# Substitutions in a minibinder against an ESAT-6-like protein

The target is an ESAT-6-like protein from *Catenulispora*.

Target sequence: MGNPDFMNIQYATIADFVTELSAVNTAGRQLIEDLTSTLQSNTELWNGVAKLGYNDVHQKWNGQFDRMSAVLAEVQSHGNQTQELYQQIEAQNIALWGGQ

Starting minibinder: MSFEELKRKAEIILALFDDDDPPEERAFTVLLAGAFAIENADDEEEEELVEEWLEEELEEVLEEIDEDEPVSKEEARKLFRFVLEQQKKKKKQ

Structure prediction before any mutation:
């Protein structure tokens, strides 16, 4: 395990972190729409996933991507490009997605 | 994109839910991560590696669902495979 390569453990800069999360945020929102469309294309399948709570999950996914967008905006508004800010953001990632 | 990069990005999607969230919601999130990985994989070898990893993630989540509902687990596996195959068709179209 213990690979010290930054790509496996930490991002090199705040800019790299922002770039990766922004890309995941944009792609994730599009994928939610694509996945929903795929499920809706089959009525029996759609009725099944709706009974399992897919609409609640769909809403929660968008909420979490909205929270990610807010974190990205806050990071960009501060303009800091230091390792200390990156480490603070990484620690907050667990709290942001882990539920407080 | 390499398998390691795909896995890292898929893990960001999986982290949208924490371990205390209902396993049904986490299973849907594994499916979302799988769709992301297929969209971004460069070749079939990388698709297979990522799918194999995500199937293992799905099985771990399904083990948390009550054993009283084993049919729901098998249907979740079928749903997972069906959706990922549809994503592959869209990508190649």
């Amino acid at each position: 395990m213990g690979n010290p390569d930054f790509m496996n453990i930490q991002y090199a800069t705040i800019a790299d972190f922002v770039t990766e999360l922004s890309a995941v945020n944009t792609a994730g929102r599009q994928l939610i729409e694509d996945l929903t469309s795929t499920l809706q294309s089959n009525t029996e399948l759609w009725n099944g996933v709706a009974k399992l709570g897919y609409n609640d999950v769909h809403q929660k996914w968008n909420g979490q991507f909205d929270r990610m967008s807010a974190v990205l905006a806050e990071v960009q508004s501060h303009g800091n490009q230091t390792q200390e800010l990156y480490q603070q953001i990484e620690a907050q990632n667990i709290a942001l997605w882990g539920g407080q | 994109m390499s398998f390691e990069e795909l896995k890292r990005k898929a893990e960001i999607i999986l982290a949208l839910f924490d371990d205390d969230d209902p396993p049904e919601e986490r299973a849907f999130t594994v499916l979302l991560a799988g769709a992301f990985a297929i969209e971004n994989a460069d070749d079939e070898e990388e698709e297979e590696l990522v799918e194999e990893w995500l199937e293992e993630e799905l099985e771990e989540v399904l083990e948390e669902i009550d054993e009283d509902e084993p049919v729901s687990k098998e249907e979740a596996r079928k749903l997972f495979r069906f959706v990922l195959e549809q994503q592959k068709k869209k990508k190649k179209q």

All structures and binding outcomes here come from computation rather than experiment.

## 1. F36S

F36S can be called neutral for predicted binding. In binder helix 2, phenylalanine rests against target A27 and L31, whereas serine only grazes L31 and the pose shifts. The ring appears dispensable, and the starting design remains the reference.

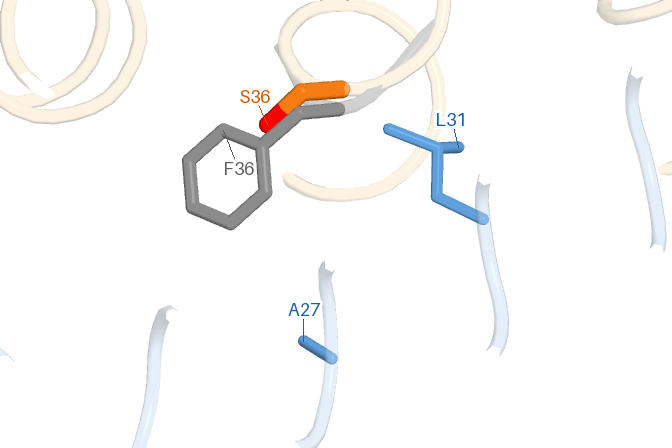
F36S beside target A27 and L31, with the old side chain gray, the new one orange and target residues blue. These views use one predicted model apiece and draw its polar contacts as dashes; the text counts only contacts that most of the models share.

## 2. D21E

For D21E, predicted affinity is flat. Either acid in this binder loop forms a salt bridge with target K60, suggesting that the extra length matters little. D21 is retained.

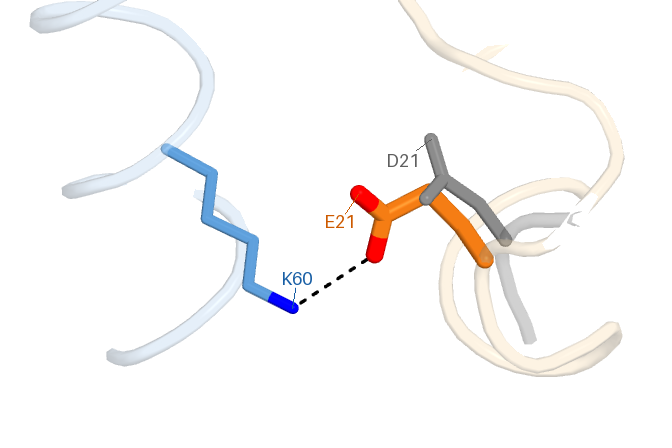
D21E with target K60.

## 3. I13T

I13T lowers predicted binding relative to the reference and is discarded. Isoleucine in helix 1 just reaches target V24, while threonine makes no steady contact. Binder K9 and I12 also lose V24, so the smaller, polar residue may loosen the surrounding packing.

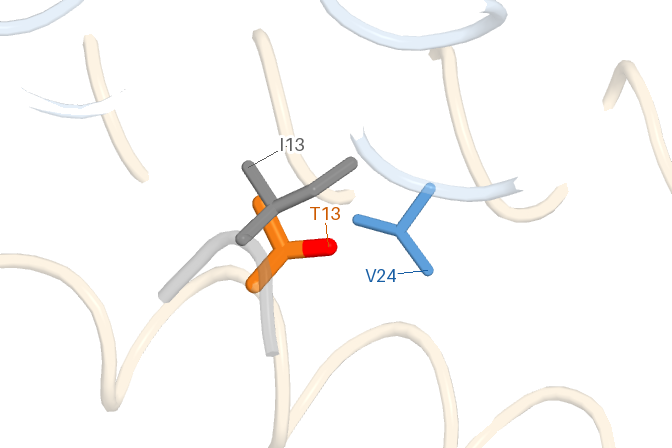
I13T with target V24.

## 4. D18L

Predicted binding with D18L holds. Neither side chain at this loop position steadily touches the target, so the added hydrophobic surface presumably finds no partner. The reference is unchanged.

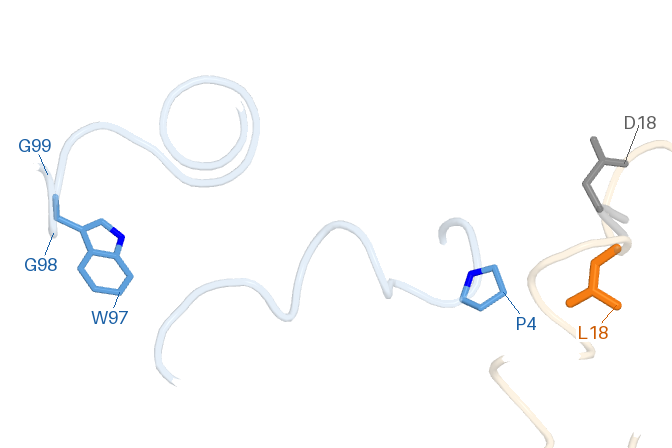
D18L with target P4, W97, G98 and G99.

## 5. F28L

F28L counts as a gain for predicted binding and becomes the reference. Both residues, in helix 2, occupy a largely hydrophobic pocket formed by target V49, L52, Y54, V57 and W61. Binder E24 now reaches target L52 and binder V71 reaches target K51, although some packing elsewhere is lost. The smaller leucine may let the helix settle more comfortably.

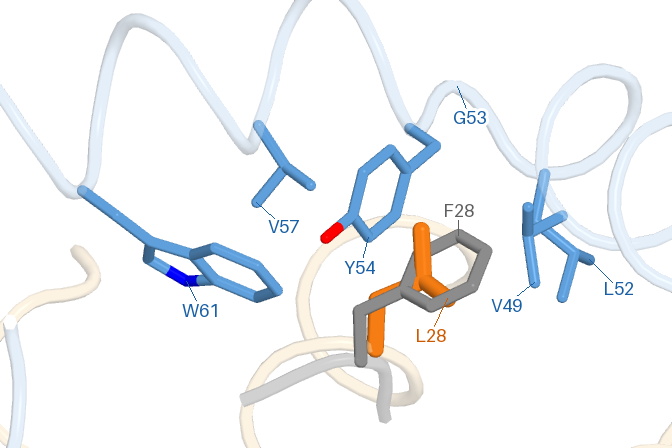
F28L among target V49, L52, G53, Y54, V57 and W61.

## 6. E5R, L16M, K78R and F82Y

With E5R, L16M, K78R and F82Y, predicted affinity rises, and all are carried into the new reference. Previously uninvolved positions now form salt bridges, binder R5 with target E20 and binder R78 with target E44. The flexible M16 keeps leucine's contacts with target Q64, F65 and M68, adding W61 and a backbone hydrogen bond to Q64. Y82 lies against target L45, as phenylalanine did. Charge pairing and fuller packing could both help, but their contributions cannot be separated.

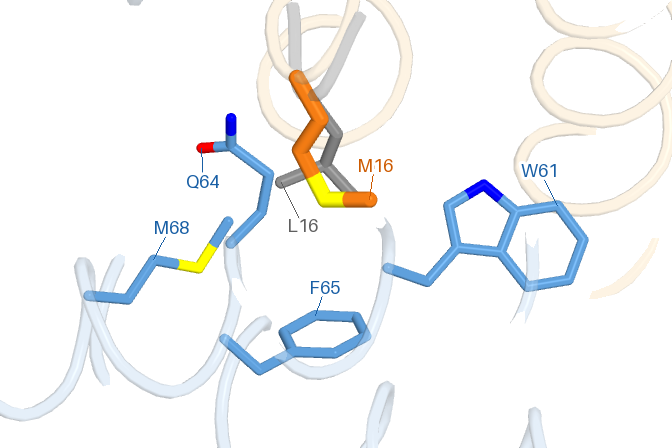
L16M with target W61, Q64, F65 and M68.

## 7. K9N, M16N, L28Y and Y82V

Together, K9N, M16N, L28Y and Y82V put predicted binding far below the reference, which stands. Binder N9 loses target E20, and N16 gives up target W61, F65 and M68, keeping only Q64. Y28 adds a hydrogen bond to the backbone of target V49, while V82 still touches target L45. Lost hydrophobic packing at 16 and renewed bulk at 28 are plausible causes, though neither is isolated.

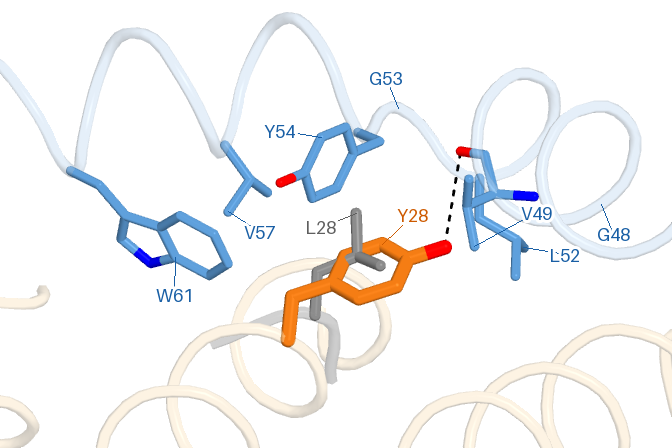
L28Y among target G48, V49, L52, G53, Y54, V57 and W61.

## 8. E25D

Modelled binding with E25D is essentially unchanged, and E25 stays. The shorter acid in helix 2 stops packing against target K60 but keeps their salt bridge, the contact with target V57 and the proximity to the like-charged target D56. Charge seems more important here than reach.

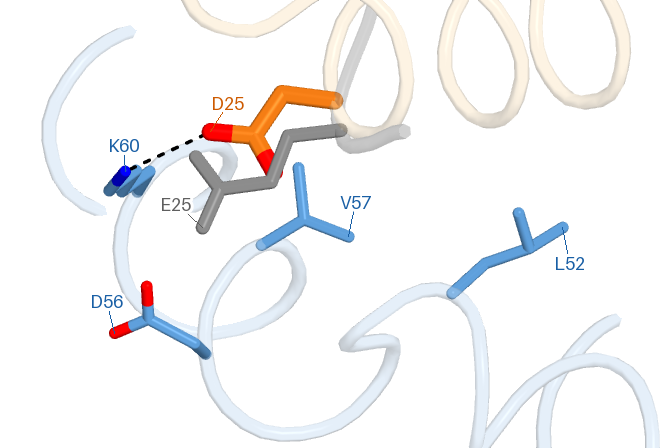
E25D with target L52, D56, V57 and K60.

## 9. T29N

T29N is a loss for predicted binding and is set aside. Both residues hydrogen-bond to target W61 from helix 2, so that bond does not explain the result. Binder M16 loses W61 and I13 loses target V24, hinting that the branched threonine better supports nearby packing.

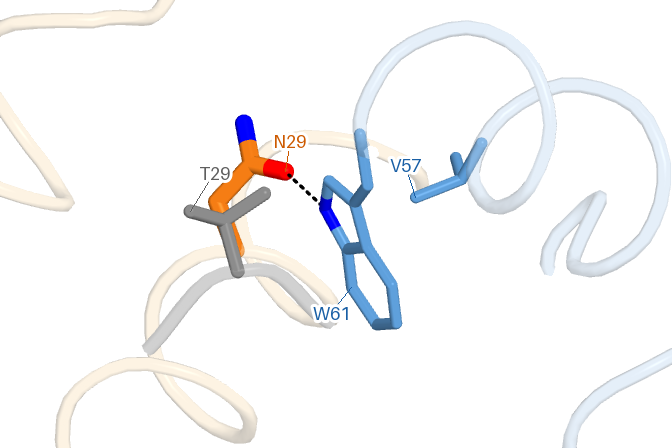
T29N with target V57 and W61.

## 10. E11Q, E25D, L79R and Y82F

For E11Q, E25D, L79R and Y82F combined, predicted affinity falls sharply, so none is kept. Binder Q11 loses a marginal contact with target L96, F82 touches target N42 as well as L45, and E25D alone was neutral. R79, in helix 4, retains leucine's contacts with target L45, G48 and V49 and hydrogen-bonds to the G48 backbone. Placing a charge on this nonpolar patch is a likely but unproven cause.

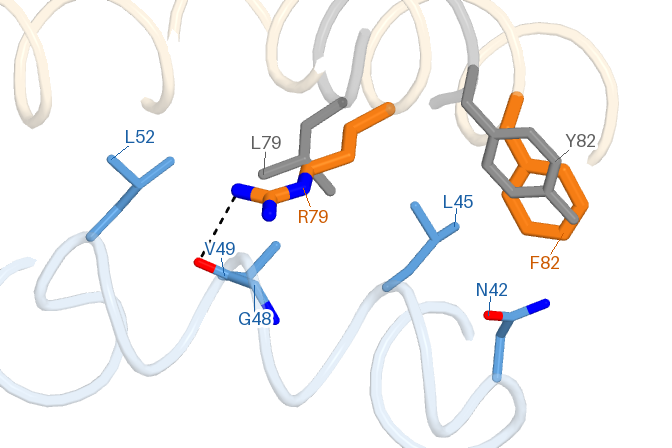
L79R and Y82F with target N42, L45, G48, V49 and L52.

## 11. A15S, E25L, F36L and E39D

A15S, E25L, F36L and E39D leave predicted binding well below the reference and are dropped. Binder L25 keeps target V57 but cannot form the salt bridge to K60. Position 15 moves from target L96 to W97, L36 loses target A27, and D39 no longer brushes target L31. The missing salt bridge may matter, although blame cannot be assigned within the group.

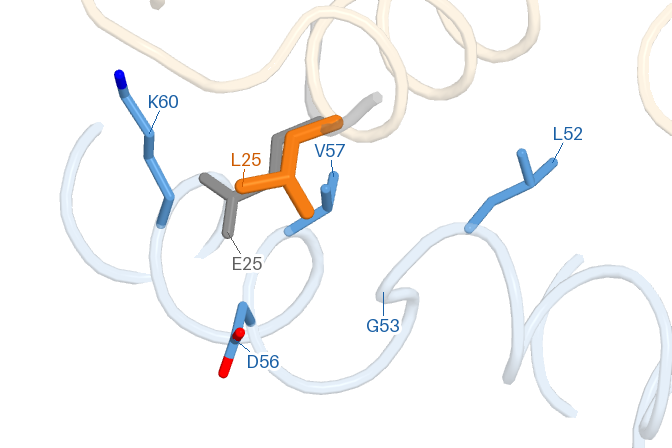
E25L with target L52, G53, D56, V57 and K60.

## 12. L28N

Predicted binding with L28N worsens greatly, and leucine stays. Asparagine hydrogen-bonds to the backbone of target L52 but no longer packs against V49 or L52. The bond apparently cannot repay the cost of putting a polar amide in a hydrophobic pocket.

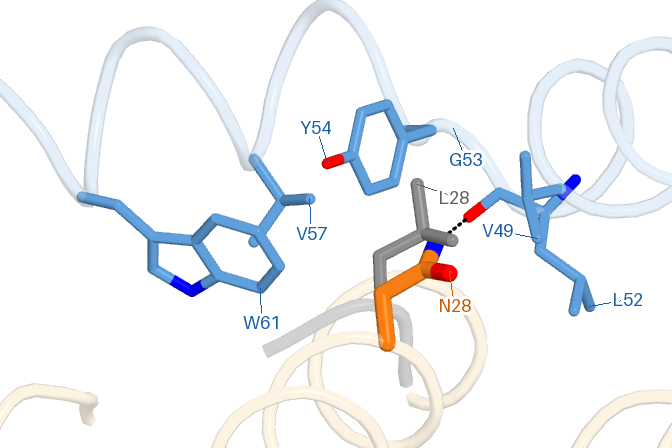
L28N among target V49, L52, G53, Y54, V57 and W61.

## 13. L28F

The reversion L28F is a large loss for predicted binding and is not adopted. Phenylalanine touches the same pocket residues as leucine, but binder K9 loses target E20 and V24, and I13 loses V24. The larger ring may displace helix 1, consistent with the earlier preference for leucine.

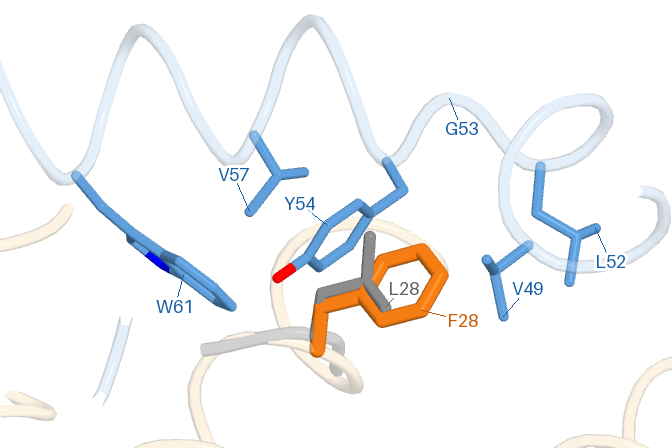
L28F among target V49, L52, G53, Y54, V57 and W61.

## 14. R5H, I12Y, L28N and Q86T

With R5H, I12Y, L28N and Q86T, predicted affinity drops steeply, and the reference stands. Binder H5 loses the salt bridge to target E20, Y12 exchanges target E20 and V24 for F6, and T86 scarcely reaches target T38. N28 again loses packing on target V49 and L52. Since L28N alone causes a large decline, the other substitutions cannot be judged.

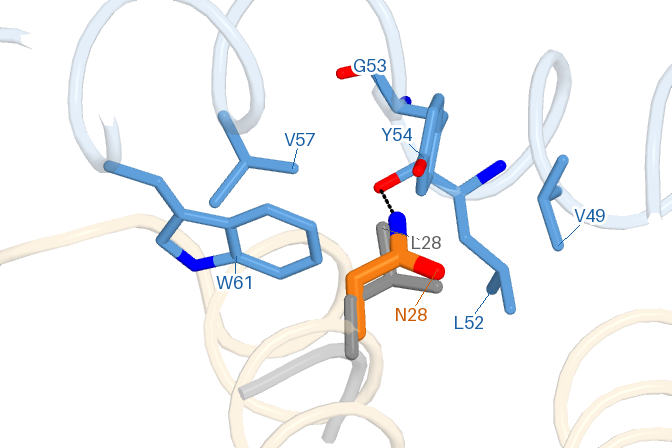
L28N among target V49, L52, G53, Y54, V57 and W61.

## 15. F17D

F17D raises predicted binding above the reference and is carried forward. This loop phenylalanine lies against target K60 and W61, whereas aspartate makes no steady contact. Binder T29 now packs against W61, perhaps because removing the ring makes room. Binder D21 also regains its salt bridge to K60, but it does so in several poorer variants too, so the contacts explain the gain only partly.

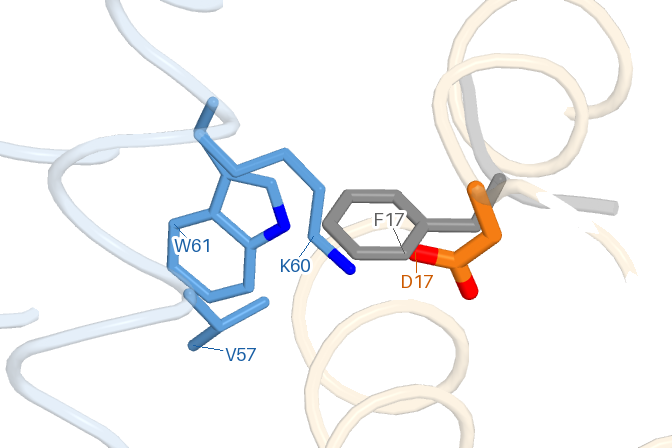
F17D with target V57, K60 and W61.

## 16. M16S

Predicted binding with M16S worsens, so methionine is retained. Serine, in helix 1, touches only target Q64 and leaves W61, F65 and M68. This patch appears to need a long hydrophobic side chain.

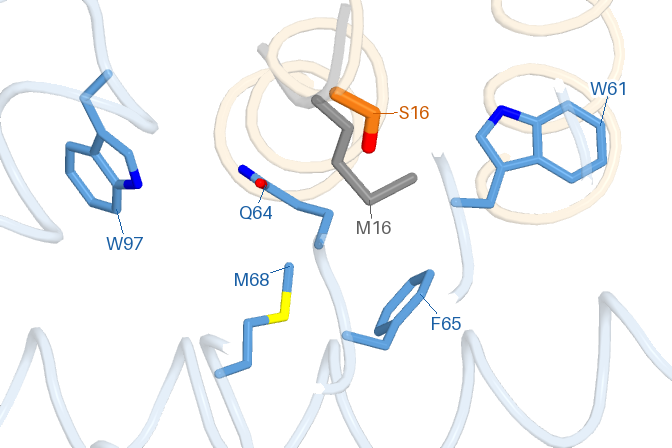
M16S with target W61, Q64, F65, M68 and W97.

## 17. K9M

K9M is neutral for predicted binding and is not kept. Methionine packs against target E20 and V24 just as lysine does, suggesting that this helix 1 position contributes mainly through its nonpolar stem.

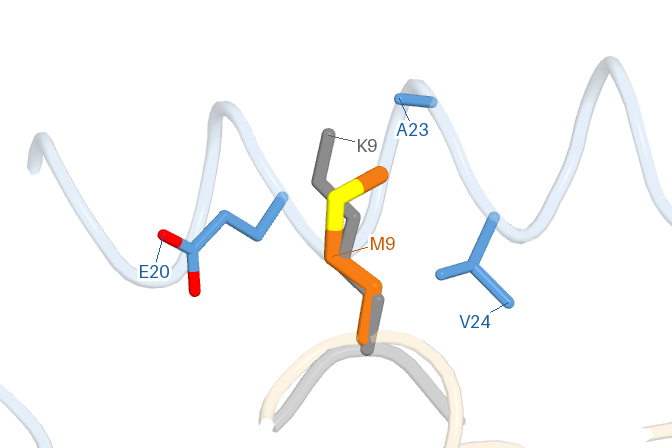
K9M with target E20, A23 and V24.

## The final design and the target's preferences

The best design is variant 15, carrying E5R, L16M, F17D, F28L, K78R and F82Y. Its interface is modelled with confidence, and its predicted binding is far better than that of the starting design.

Final sequence: MSFERLKRKAEIILAMDDDDDPPEERALTVLLAGAFAIENADDEEEEELVEEWLEEELEEVLEEIDEDEPVSKEEARRLFRYVLEQQKKKKKQ

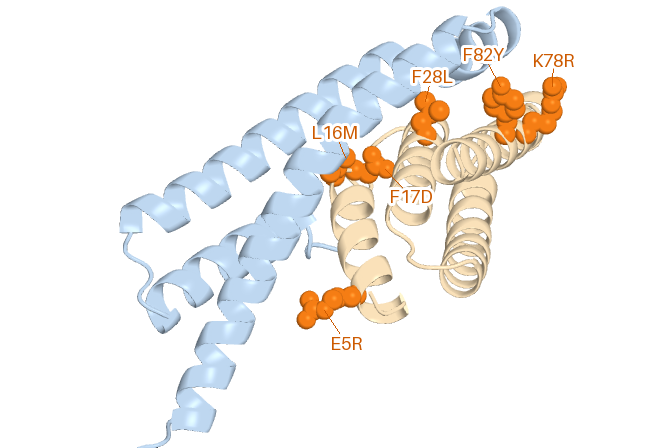
The final complex, with the target pale blue, the binder pale orange and side chains that differ from the start as orange spheres.

The predictions favor well-fitted hydrophobic side chains along the target's helices. Binder position 28 is the clearest case: leucine suits the pocket around target V49, L52, Y54, V57 and W61, while phenylalanine and asparagine do not. Position 16 favors a long nonpolar residue against target W61, F65 and M68. Isoleucine is preferred to threonine at 13, beside target V24, and threonine to asparagine at 29, beside target W61. Binder I12, L32 and L79 extend the nonpolar surface, although none is tested alone.

Around this core, the models pair acids at binder 21 and 25 with target K60, where aspartate and glutamate both serve, and binder R8 with target D16 and E20. Binder positions 9, 18 and 36 tolerate the changes tested singly, and loop position 17 fares better with aspartate than with phenylalanine. The predictions argue against excess bulk at 28, short polar residues at 13, 16 or 28 and, less certainly, a charge at 79 or loss of the acid at 25.